# Antibody interface with a HicB-like antitoxin

The target is the HicB-like antitoxin of toxin-antitoxin system domain-containing protein from Microvirga aerophila.

Target sequence: METIRLIVEKITLGEETAARVWSPDCSGLGIIAKSHEEAVTLANRAVADLRKSRGQDRPYETVVLRSTSDLSRRRRPGPQPLHR

Starting Fv, with heavy (H:) and light (L:) chains each numbered sequentially: VH: QVQLVQSGAEVKKPGSSVKVSCKASGYTFTSYDIHWVRQAPGQGLEWMGVILPLYDAADYNQRFKGRVTITADESTSTAYMELSSLRSEDTAVYYCARLDLRSFALDYWGQGTLVTVSS VL: DIVMTQTPLSLSVTPGQPASISCRSSRSLHQYSSFTLLHWYLQKPGQSPQLLIYKVSNRFIGVPDRFSGSGSGTDFTLKISRVEAEDVGVYYCSQQNFQPTTFGQGTKLEIK

Structure prediction before any mutation:
């Protein structure tokens, strides 16, 4: 079972609150949406589409990891071999 | 006074590699993404990839993925782009640029680094 | 990849006259985003690109109000109400809704 981490960040786009999703496990994923829920929904669809277009048919699951705008900007919240 | 200062011009032979630096100042380095964009002489702009320094995470335009590596050094507030297996068509000005989260656009650009690949 | 197509590719304008540049995306920019991340950049001769308009219609700080952007879906327009000598350069539209980020071919604006 392959695990795809979805990193969800709260951002402010102009005057609007938004959510950004990217993944260290899925190249080419870049989602900006108005809410966390919408961002995750769109990201799951995009991951499926990207994997299909690349011929990747191994079983996988997505795991949502949240980051706050202030805390996510501090230091390495995800795993780093040299720093963990 | 956001500033992105890039390393100097380079002349390279086909098959070699080049590593361009981009030193950021005037803002919190880990709070913004750094993008790399190149421009061949007389041509348009081509996106190469991005580094998210907070996560030490990079992603690439798939046309370059096998040849490009983007990294960052938080301790020096510097991003790097390395392009390997150079070809004559890689002759271009290479830019780093910061993603502005309020506009979600590239608001500050480095001065550019000319890389010339000649046989 | 999303192809951004600009027209015209070259524009020669008498000072004080209006200019209009069209940008068309190969797909709607809403497919994986609630926002239209369509931007305009100006690259003056010998300089790095600079941000002009972001999110279709918002002027970046310091950009004169003679510049305006509009559009939706796949069709976007940059207008300059009265062209000045300092406006010469190459204008690029760009989308960041889909990775990879892509740019139009550029529109070269000259003063005649």
């Amino acid at each position: 079972m392959e695990t795809i981490r979805l990193i969800v960040e709260k951002i402010t786009l102009g005057e609007e609150t938004a959510a950004r999703v990217w993944s260290p496990d899925c190249s080419g994923l870049g989602i900006i949406a108005k809410s966390h829920e919408e961002a995750v929904t769109l990201a799951n669809r995009a991951v499926a589409d990207l994997r299909k277009s690349r011929g990747q048919d191994r079983p996988y699951e997505t795991v949502v990891l949240r980051s706050t705008s202030d805390l996510s900007r501090r230091r390495r919240p995800g795993p780093q071999p040299l720093h963990r | 006074q956001v500033q992105l200062v890039q390393s100097g011009a380079e002349v390279k032979k086909p098959g070699s590699s080049v590593k361009v630096s981009c030193k950021a100042s005037g803002y919190t380095f880990t709070s913004y993404d750094i993008h790399w964009v190149r421009q061949a002489p007389g041509q348009g702009l081509e996106w190469m990839g991005v580094i998210l320094p907070l996560y030490d995470a990079a992603d690439y335009n798939q046309r370059f993925k096998g040849r490009v590596t983007i990294t960052a050094d938080e301790s020096t507030s510097t991003a790097y782009m390395e392009l390997s297996s150079l070809r004559s068509e890689d002759t271009a000005v290479y830019y780093c640029a910061r993603l502005d989260l309020r506009s979600f656009a590239l608001d500050y650009w480095g001065q550019g680094t000319l890389v010339t690949v000649s046989s | 990849d999303i192809v951004m197509t600009q027209t015209p590719l070259s524009l020669s304008v008498t000072p004080g006259q209006p200019a209009s540049i069209s940008c068309r995306s190969s797909r709607s920019l809403h497919q994986y985003s609630s926002f239209t991340l369509l931007h305009w950049y100006l690259q003056k001769p010998g300089q790095s690109p600079q941000l002009l308009i972001y999110k279709v219609s918002n002027r970046f700080i310091g950009v004169p109000d003679r510049f305006s952007g509009s559009g939706s879906g796949t069709d976007f327009t940059l207008k300059i109400s009265r062209v000045e000598a300092e406006d010469v350069g190459v204008y690029y539209c760009s989308q960041q809704n889909f990775q990879p980020t892509t740019f139009g071919q550029g529109t070269k604006l000259e003063i005649k």

All structures and binding effects described here are computed, not measured.

## The heavy-chain loops and CDR-L3

The first step, H:L54Y/H:Y55W in CDR-H2 with H:F104E in CDR-H3, makes predicted binding much weaker than at the start. No reliable docked arrangement emerges. Originally, H:L54 grazes the target's arginine-rich tail, H:Y55 lies against I7 and W22 and hydrogen-bonds to S67 (unprefixed residues are the target's), and H:F104 rests on I11, L13, R20 and I32. A carboxylate on that largely nonpolar patch is a plausible cause, though the bulkier CDR-H2 residues may contribute.

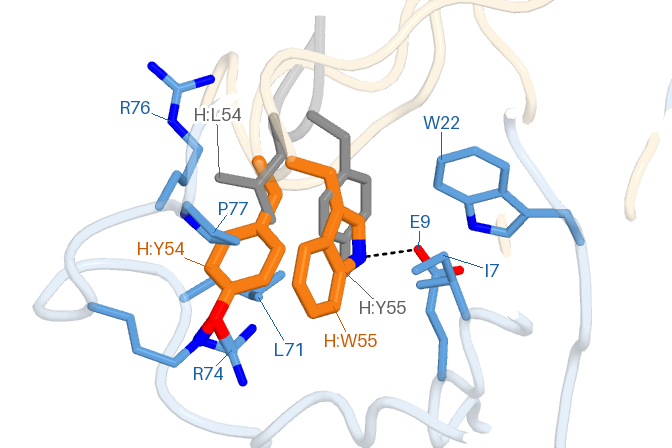
H:Y55W and H:L54Y near target I7, W22 and R74, with old side chains gray, new ones orange and target residues blue. In every panel, a dashed line is a polar contact in that particular model; only those that persist from model to model count as bonds in the text.

With H:L52M/H:A57F in CDR-H2 and L:Q99F in CDR-L3, the modelled interface improves, and this design becomes the current lead. H:M52 keeps the leucine's contact with W22, while H:F57 reaches beyond that tryptophan to S23 and P24. L:F99 sits against G28, as the glutamine did. Wider nonpolar coverage may outweigh the lost H:Y55–I7 contact, H:D59–S27 hydrogen bond and H:E74–R75 salt bridge, but no single replacement can take the credit.

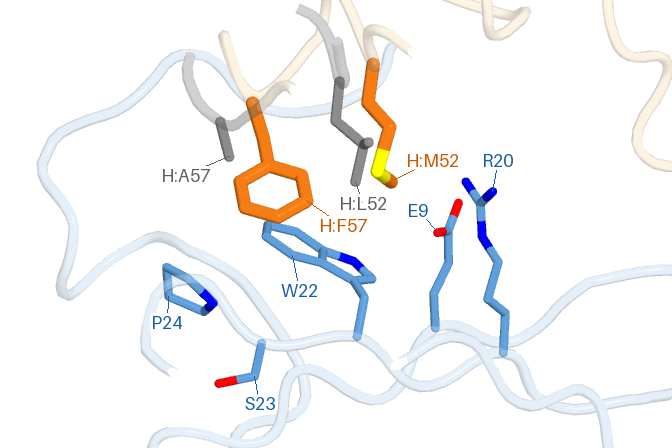
H:A57F and H:L52M beside target W22, S23 and P24.

## CDR-H2 and the light-chain edge

H:Y55L/L:S34N/L:K55H, spanning CDR-H2, CDR-L1 and CDR-L2, is strongly disfavored by the calculation. H:L55 still meets W22, and L:N34 retains the serine's contact with K34 and hydrogen bond to E38. L:H55, however, loses the lysine's hold on L13, and the antibody settles differently. So modest a contact loss does not fully explain the result.

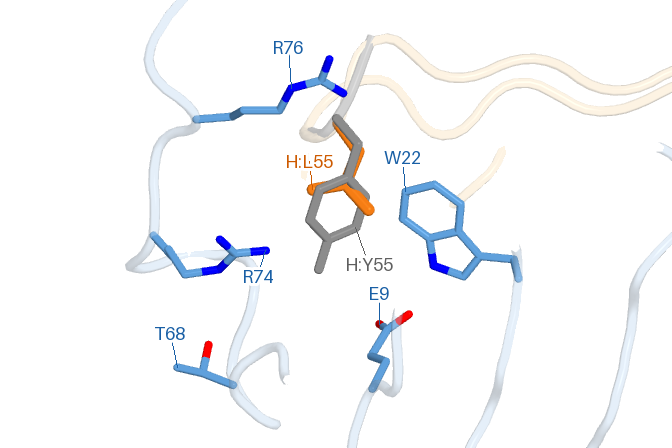
H:Y55L with target E9, W22 and T68.

L:F35D, in CDR-L1, underperforms the current lead in silico. The phenylalanine covers L13, A18, I32, A33 and K34, whereas aspartate engages nothing consistently, even with that lysine nearby. The heavy chain gains some contacts and loses others. A short, charged side chain seems a poor cover for this mostly hydrophobic surface.

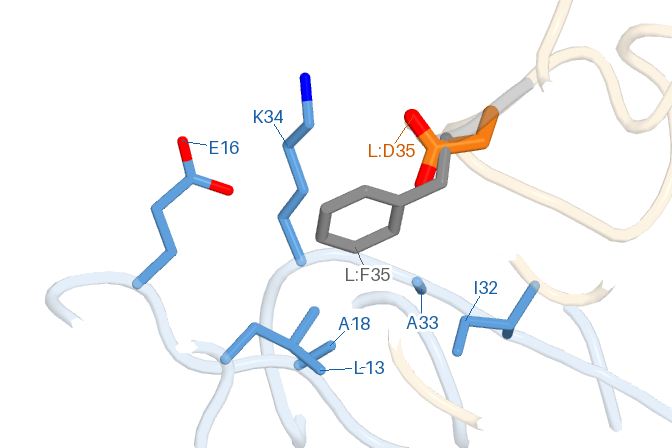
L:F35D with target L13, A18, I32 and K34.

The CDR-L2 replacement L:K55R leaves predicted binding essentially unchanged and is not kept. Both residues lean on L13, probably through the aliphatic stretch they share, and the guanidinium finds no new partner.

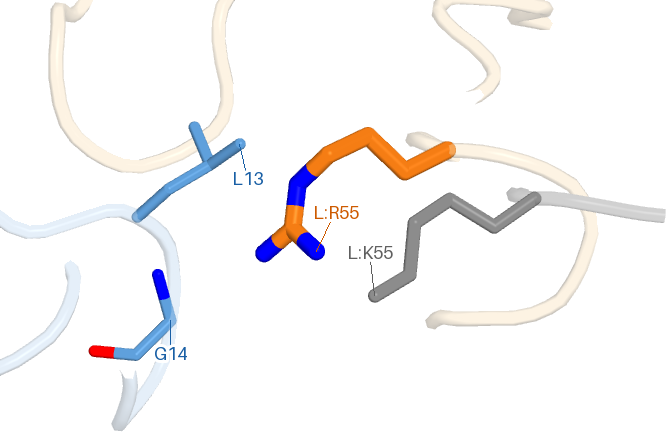
L:K55R beside target L13 and G14.

## Heavy-chain loops along the target's strands

When H:D33G is made in CDR-H1, the modelled interface deteriorates sharply. The aspartate forms a salt bridge with R20, on a target strand, and without it the antibody has no dependable placement. This suggests that the charge pair anchors the complex, although glycine could also loosen the loop.

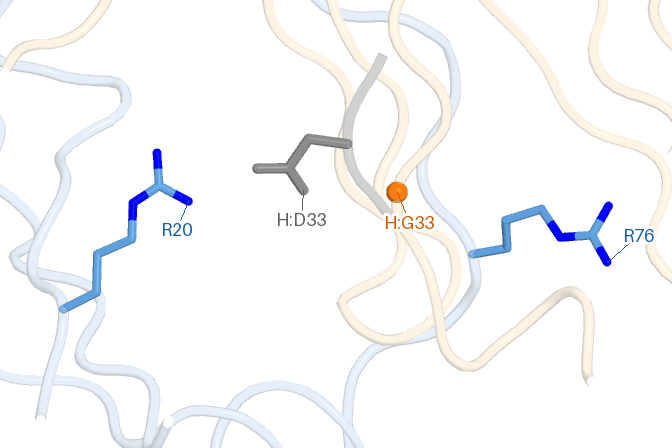
H:D33G with target R20 and R76.

H:L54G/H:Y55R/H:D56T, all in CDR-H2, performs about as well in silico as the current lead, which stays. Position H:54 remains disengaged, and H:T56 trades the aspartate's contact with R73 for a glancing one with R75. In a shifted complex, H:R55 keeps W22, reaches T68 and forms a salt bridge with E9, but also approaches the positive R20. Attraction and repulsion may roughly cancel.

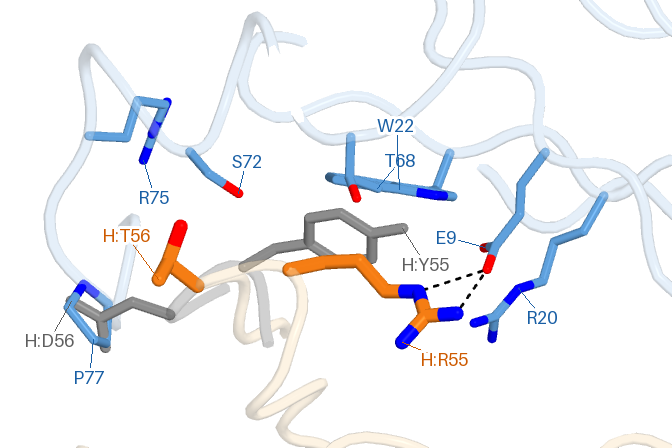
H:Y55R and H:D56T among target E9, R20, W22 and R75.

In CDR-H3, H:L99I is computed to be neutral and is set aside. The leucine only skims R20, and isoleucine has no lasting contact, so little appears to be at stake. Hydrogen bonds to E9 and S27 appear elsewhere, while contacts with S23 and I32 drop away.

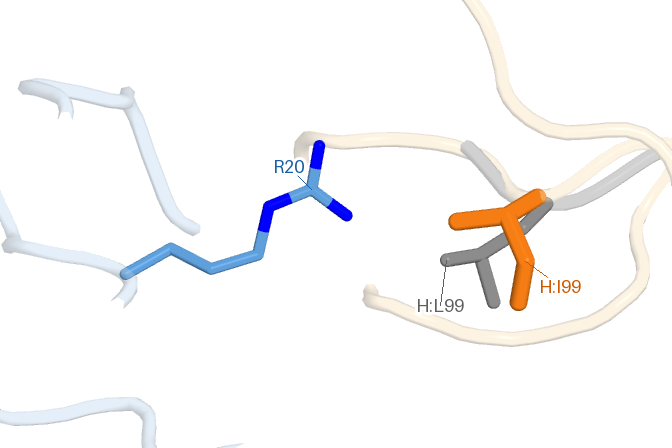
H:L99I near target R20.

For H:S31A/H:L54D/H:L101G, one replacement in each heavy-chain CDR, predicted binding is far weaker. Neither H:31 nor H:54 holds the target before or after. H:L101 lightly brushes E9, I11, T12, L13 and R20, while glycine skims only T12 and L13, and the docking geometry changes. Lost bulk or a more flexible CDR-H3 might be responsible, but these faint contacts do not settle it.

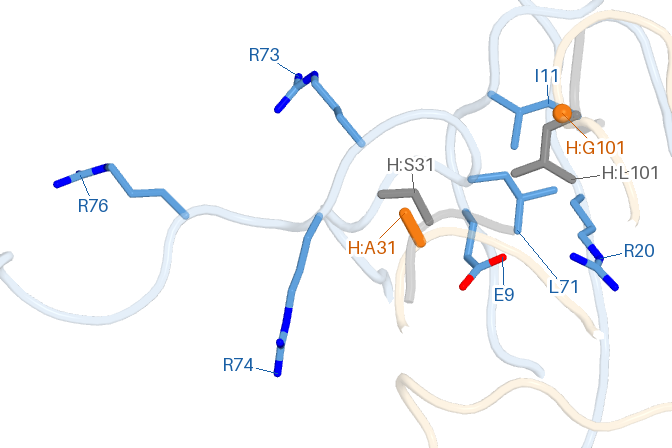
H:L101G and H:S31A with target E9, I11, R20 and R74.

## Around L13, W22 and the target's tail

L:F35Y, in CDR-L1, is neither favored nor disfavored by the calculation and is not adopted. Tyrosine preserves the phenylalanine's contacts and adds a hydrogen bond to E16. Taken with the aspartate result, this suggests that the ring does the work, while an exposed hydroxyl merely exchanges water for another partner.

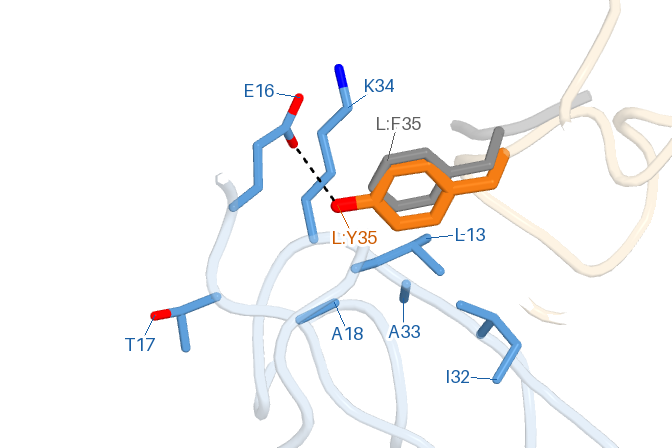
L:F35Y with target L13, E16, I32 and K34.

H:M52S, in CDR-H2, is computed to be highly unfavorable. Methionine lies against W22, as the original leucine does, but serine fails to engage it. With no other contact change to account for the drop, this position appears to need a sizeable nonpolar side chain against the indole.

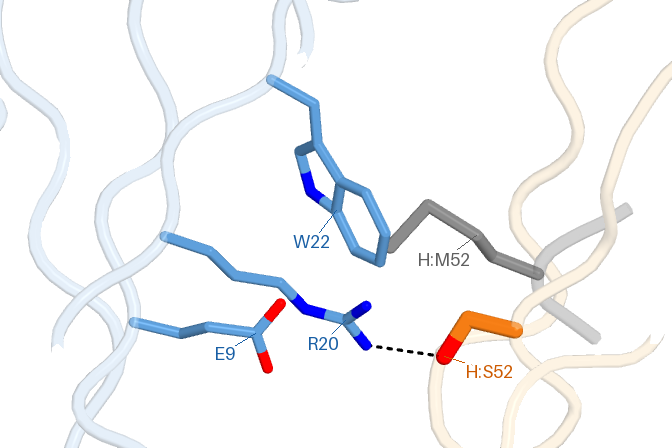
H:M52S beside target W22, R20 and E9.

The modelled interface deteriorates severely under H:D33Q/H:Y55Q/L:Y32N, which alters CDR-H1, CDR-H2 and CDR-L1. No trustworthy complex is obtained. The replaced residues supply the R20 salt bridge, a ring against W22 and, through L:Y32, contact with R45 and a hydrogen bond to D49 on the target's helix. Losing the H:33 charge could suffice, given the glycine result, but the tyrosines' share cannot be separated.

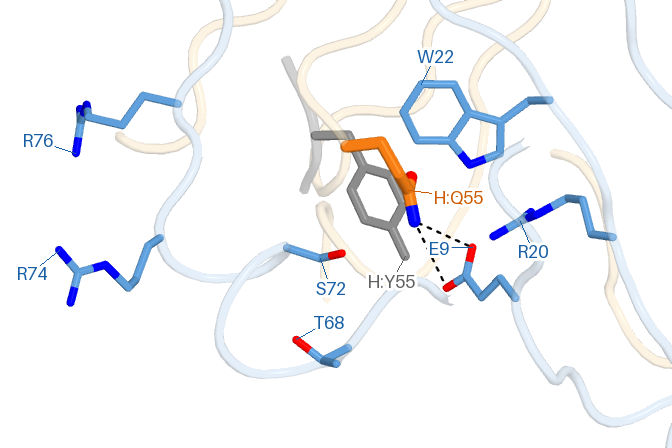
H:Y55Q with target E9, R20 and W22.

H:L54Q, in CDR-H2, makes no appreciable difference to predicted binding, so the current lead stands. Glutamine reaches S72, where leucine has no persistent partner, and L:F35 picks up E16. These peripheral contacts seem to be worth little.

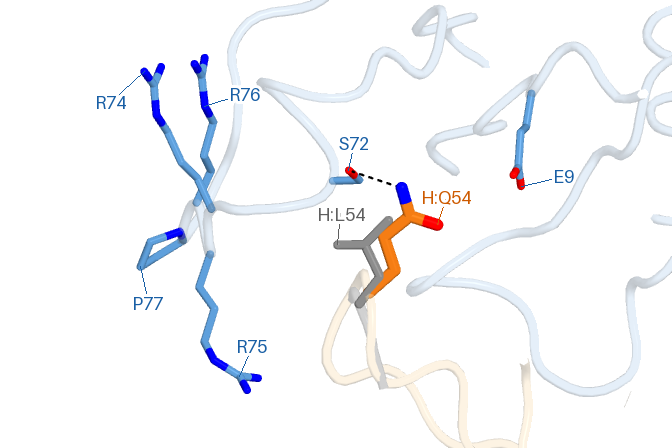
H:L54Q near target S72, R74 and R75.

## CDR-L3, CDR-L1 and the CDR-H2 rim

L:N97D, in CDR-L3, outperforms the current lead in silico and takes its place. The asparagine just grazes G30, and aspartate makes no stable target contact. The antibody repositions, gaining hydrogen bonds from H:Y55 to E9, from H:D59 to S27 and from the L:Q31 backbone to R45. It gives up the H:F57–S23 and L:Y32–R45 contacts and a backbone hydrogen bond between H:R102 and G14. The benefit is presumably indirect, through loop shape or overall electrostatics.

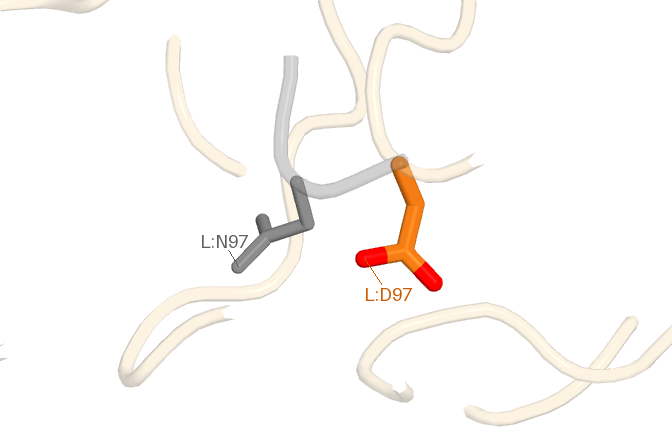
L:N97D, with no target residue close enough to be drawn.

Predicted binding is weaker with H:F57A in CDR-H2 plus L:H30Q/L:Q31I in CDR-L1. Alanine retains W22 but no longer reaches P24, and L:S33 loses I32. Position L:30 stays uninvolved, and L:I31 keeps the hydrogen bond to R45, which uses only its backbone. The result fits a useful role for the H:F57 ring without isolating it.

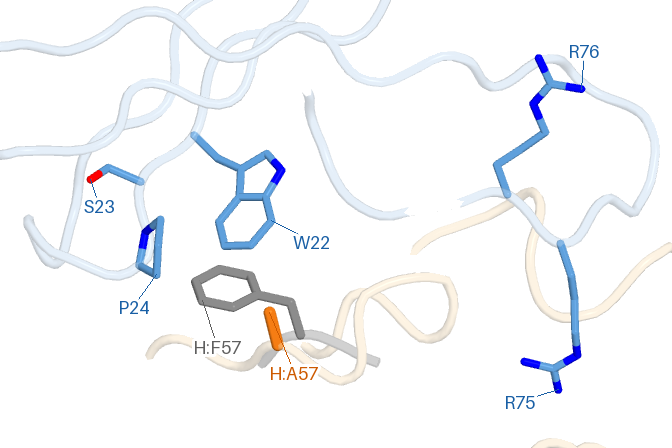
H:F57A beside target W22, S23 and P24.

The modelled interface holds level with H:L54V in CDR-H2, and the replacement is not carried forward. Valine meets R73, whereas leucine hardly reaches S72. The light chain adds contacts with L13, R45 and D49 and loses one with I32. As with glutamine, the side chain here seems to matter little.

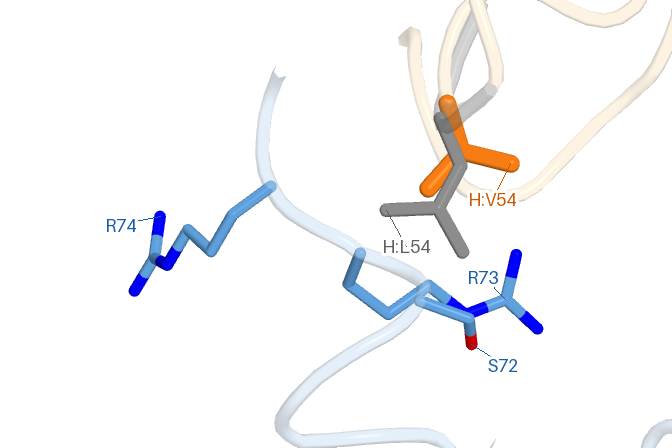
H:L54V near target S72, R73 and R74.

H:Y55F/H:F57T in CDR-H2 with L:L37I in CDR-L1 underperforms the current lead by a wide margin in silico. H:F55 stays against E9 and W22 but, lacking a hydroxyl, forfeits the hydrogen bonds to E9 and S67, along with the S72 contact. H:T57 loses P24, and L:I37 loses a faint touch on I32. As the complex rearranges, H:F104 leaves I11 and L:S33 leaves I32. New light-chain contacts with R45, D49 and L50 apparently cannot compensate, though the blame may be shared among the replacements.

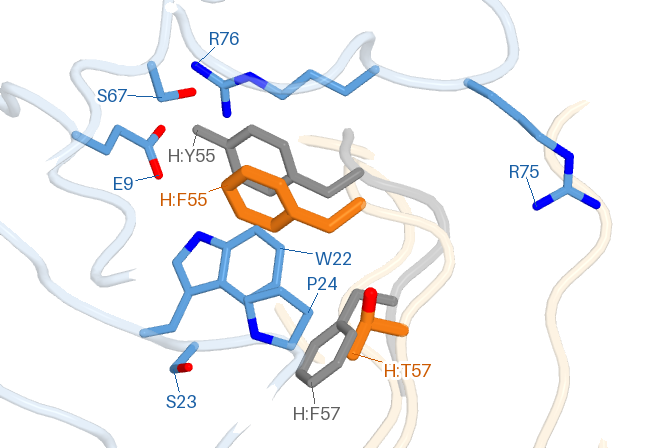
H:Y55F and H:F57T with target E9, W22, P24 and S67.

## The whole interface

The best design carries H:L52M/H:A57F/L:N97D/L:Q99F. Its complex is modelled with confidence, and its predicted binding is much stronger than that of the starting Fv.

Final sequence: VH: QVQLVQSGAEVKKPGSSVKVSCKASGYTFTSYDIHWVRQAPGQGLEWMGVIMPLYDFADYNQRFKGRVTITADESTSTAYMELSSLRSEDTAVYYCARLDLRSFALDYWGQGTLVTVSS VL: DIVMTQTPLSLSVTPGQPASISCRSSRSLHQYSSFTLLHWYLQKPGQSPQLLIYKVSNRFIGVPDRFSGSGSGTDFTLKISRVEAEDVGVYYCSQQDFFPTTFGQGTKLEIK

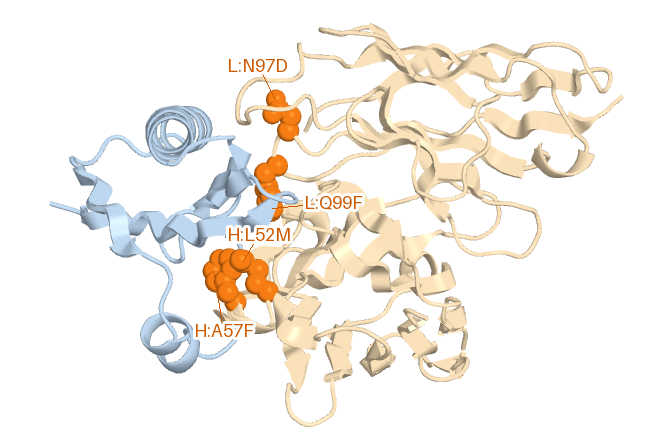
The final complex, with the target pale blue, the binder pale orange and side chains that differ from the start as orange spheres.

The predictions favor an aspartate at H:33 to pair with R20 and a substantial nonpolar side chain, such as methionine, at H:52 against W22. Single replacements support both most clearly. They also favor an aromatic ring at L:35, phenylalanine or tyrosine, over I32 and K34, and aspartate over asparagine at L:97, for reasons that appear indirect.

Evidence from combined replacements points to phenylalanine at H:57 spanning W22 and P24, hydrophobic bulk at H:101 and H:104 along the R20, I11 and I32 surface, and tyrosine at L:32 bonding to D49. At H:55, tyrosine both covers W22 and bonds to E9 and S67, though arginine is tolerated in one combination. L:F99 against G28 and the hydrogen bonds from H:D59 to S27 and L:S34 to E38 complete the modelled interface, with their individual worth untested.

The calculations argue against removing the partner of R20, shrinking the side chains around W22, or placing carboxylates on the hydrophobic surface around L13 and I32. Conservative changes at H:99 and L:55, and glutamine or valine at H:54, are tolerated but bring no predicted gain.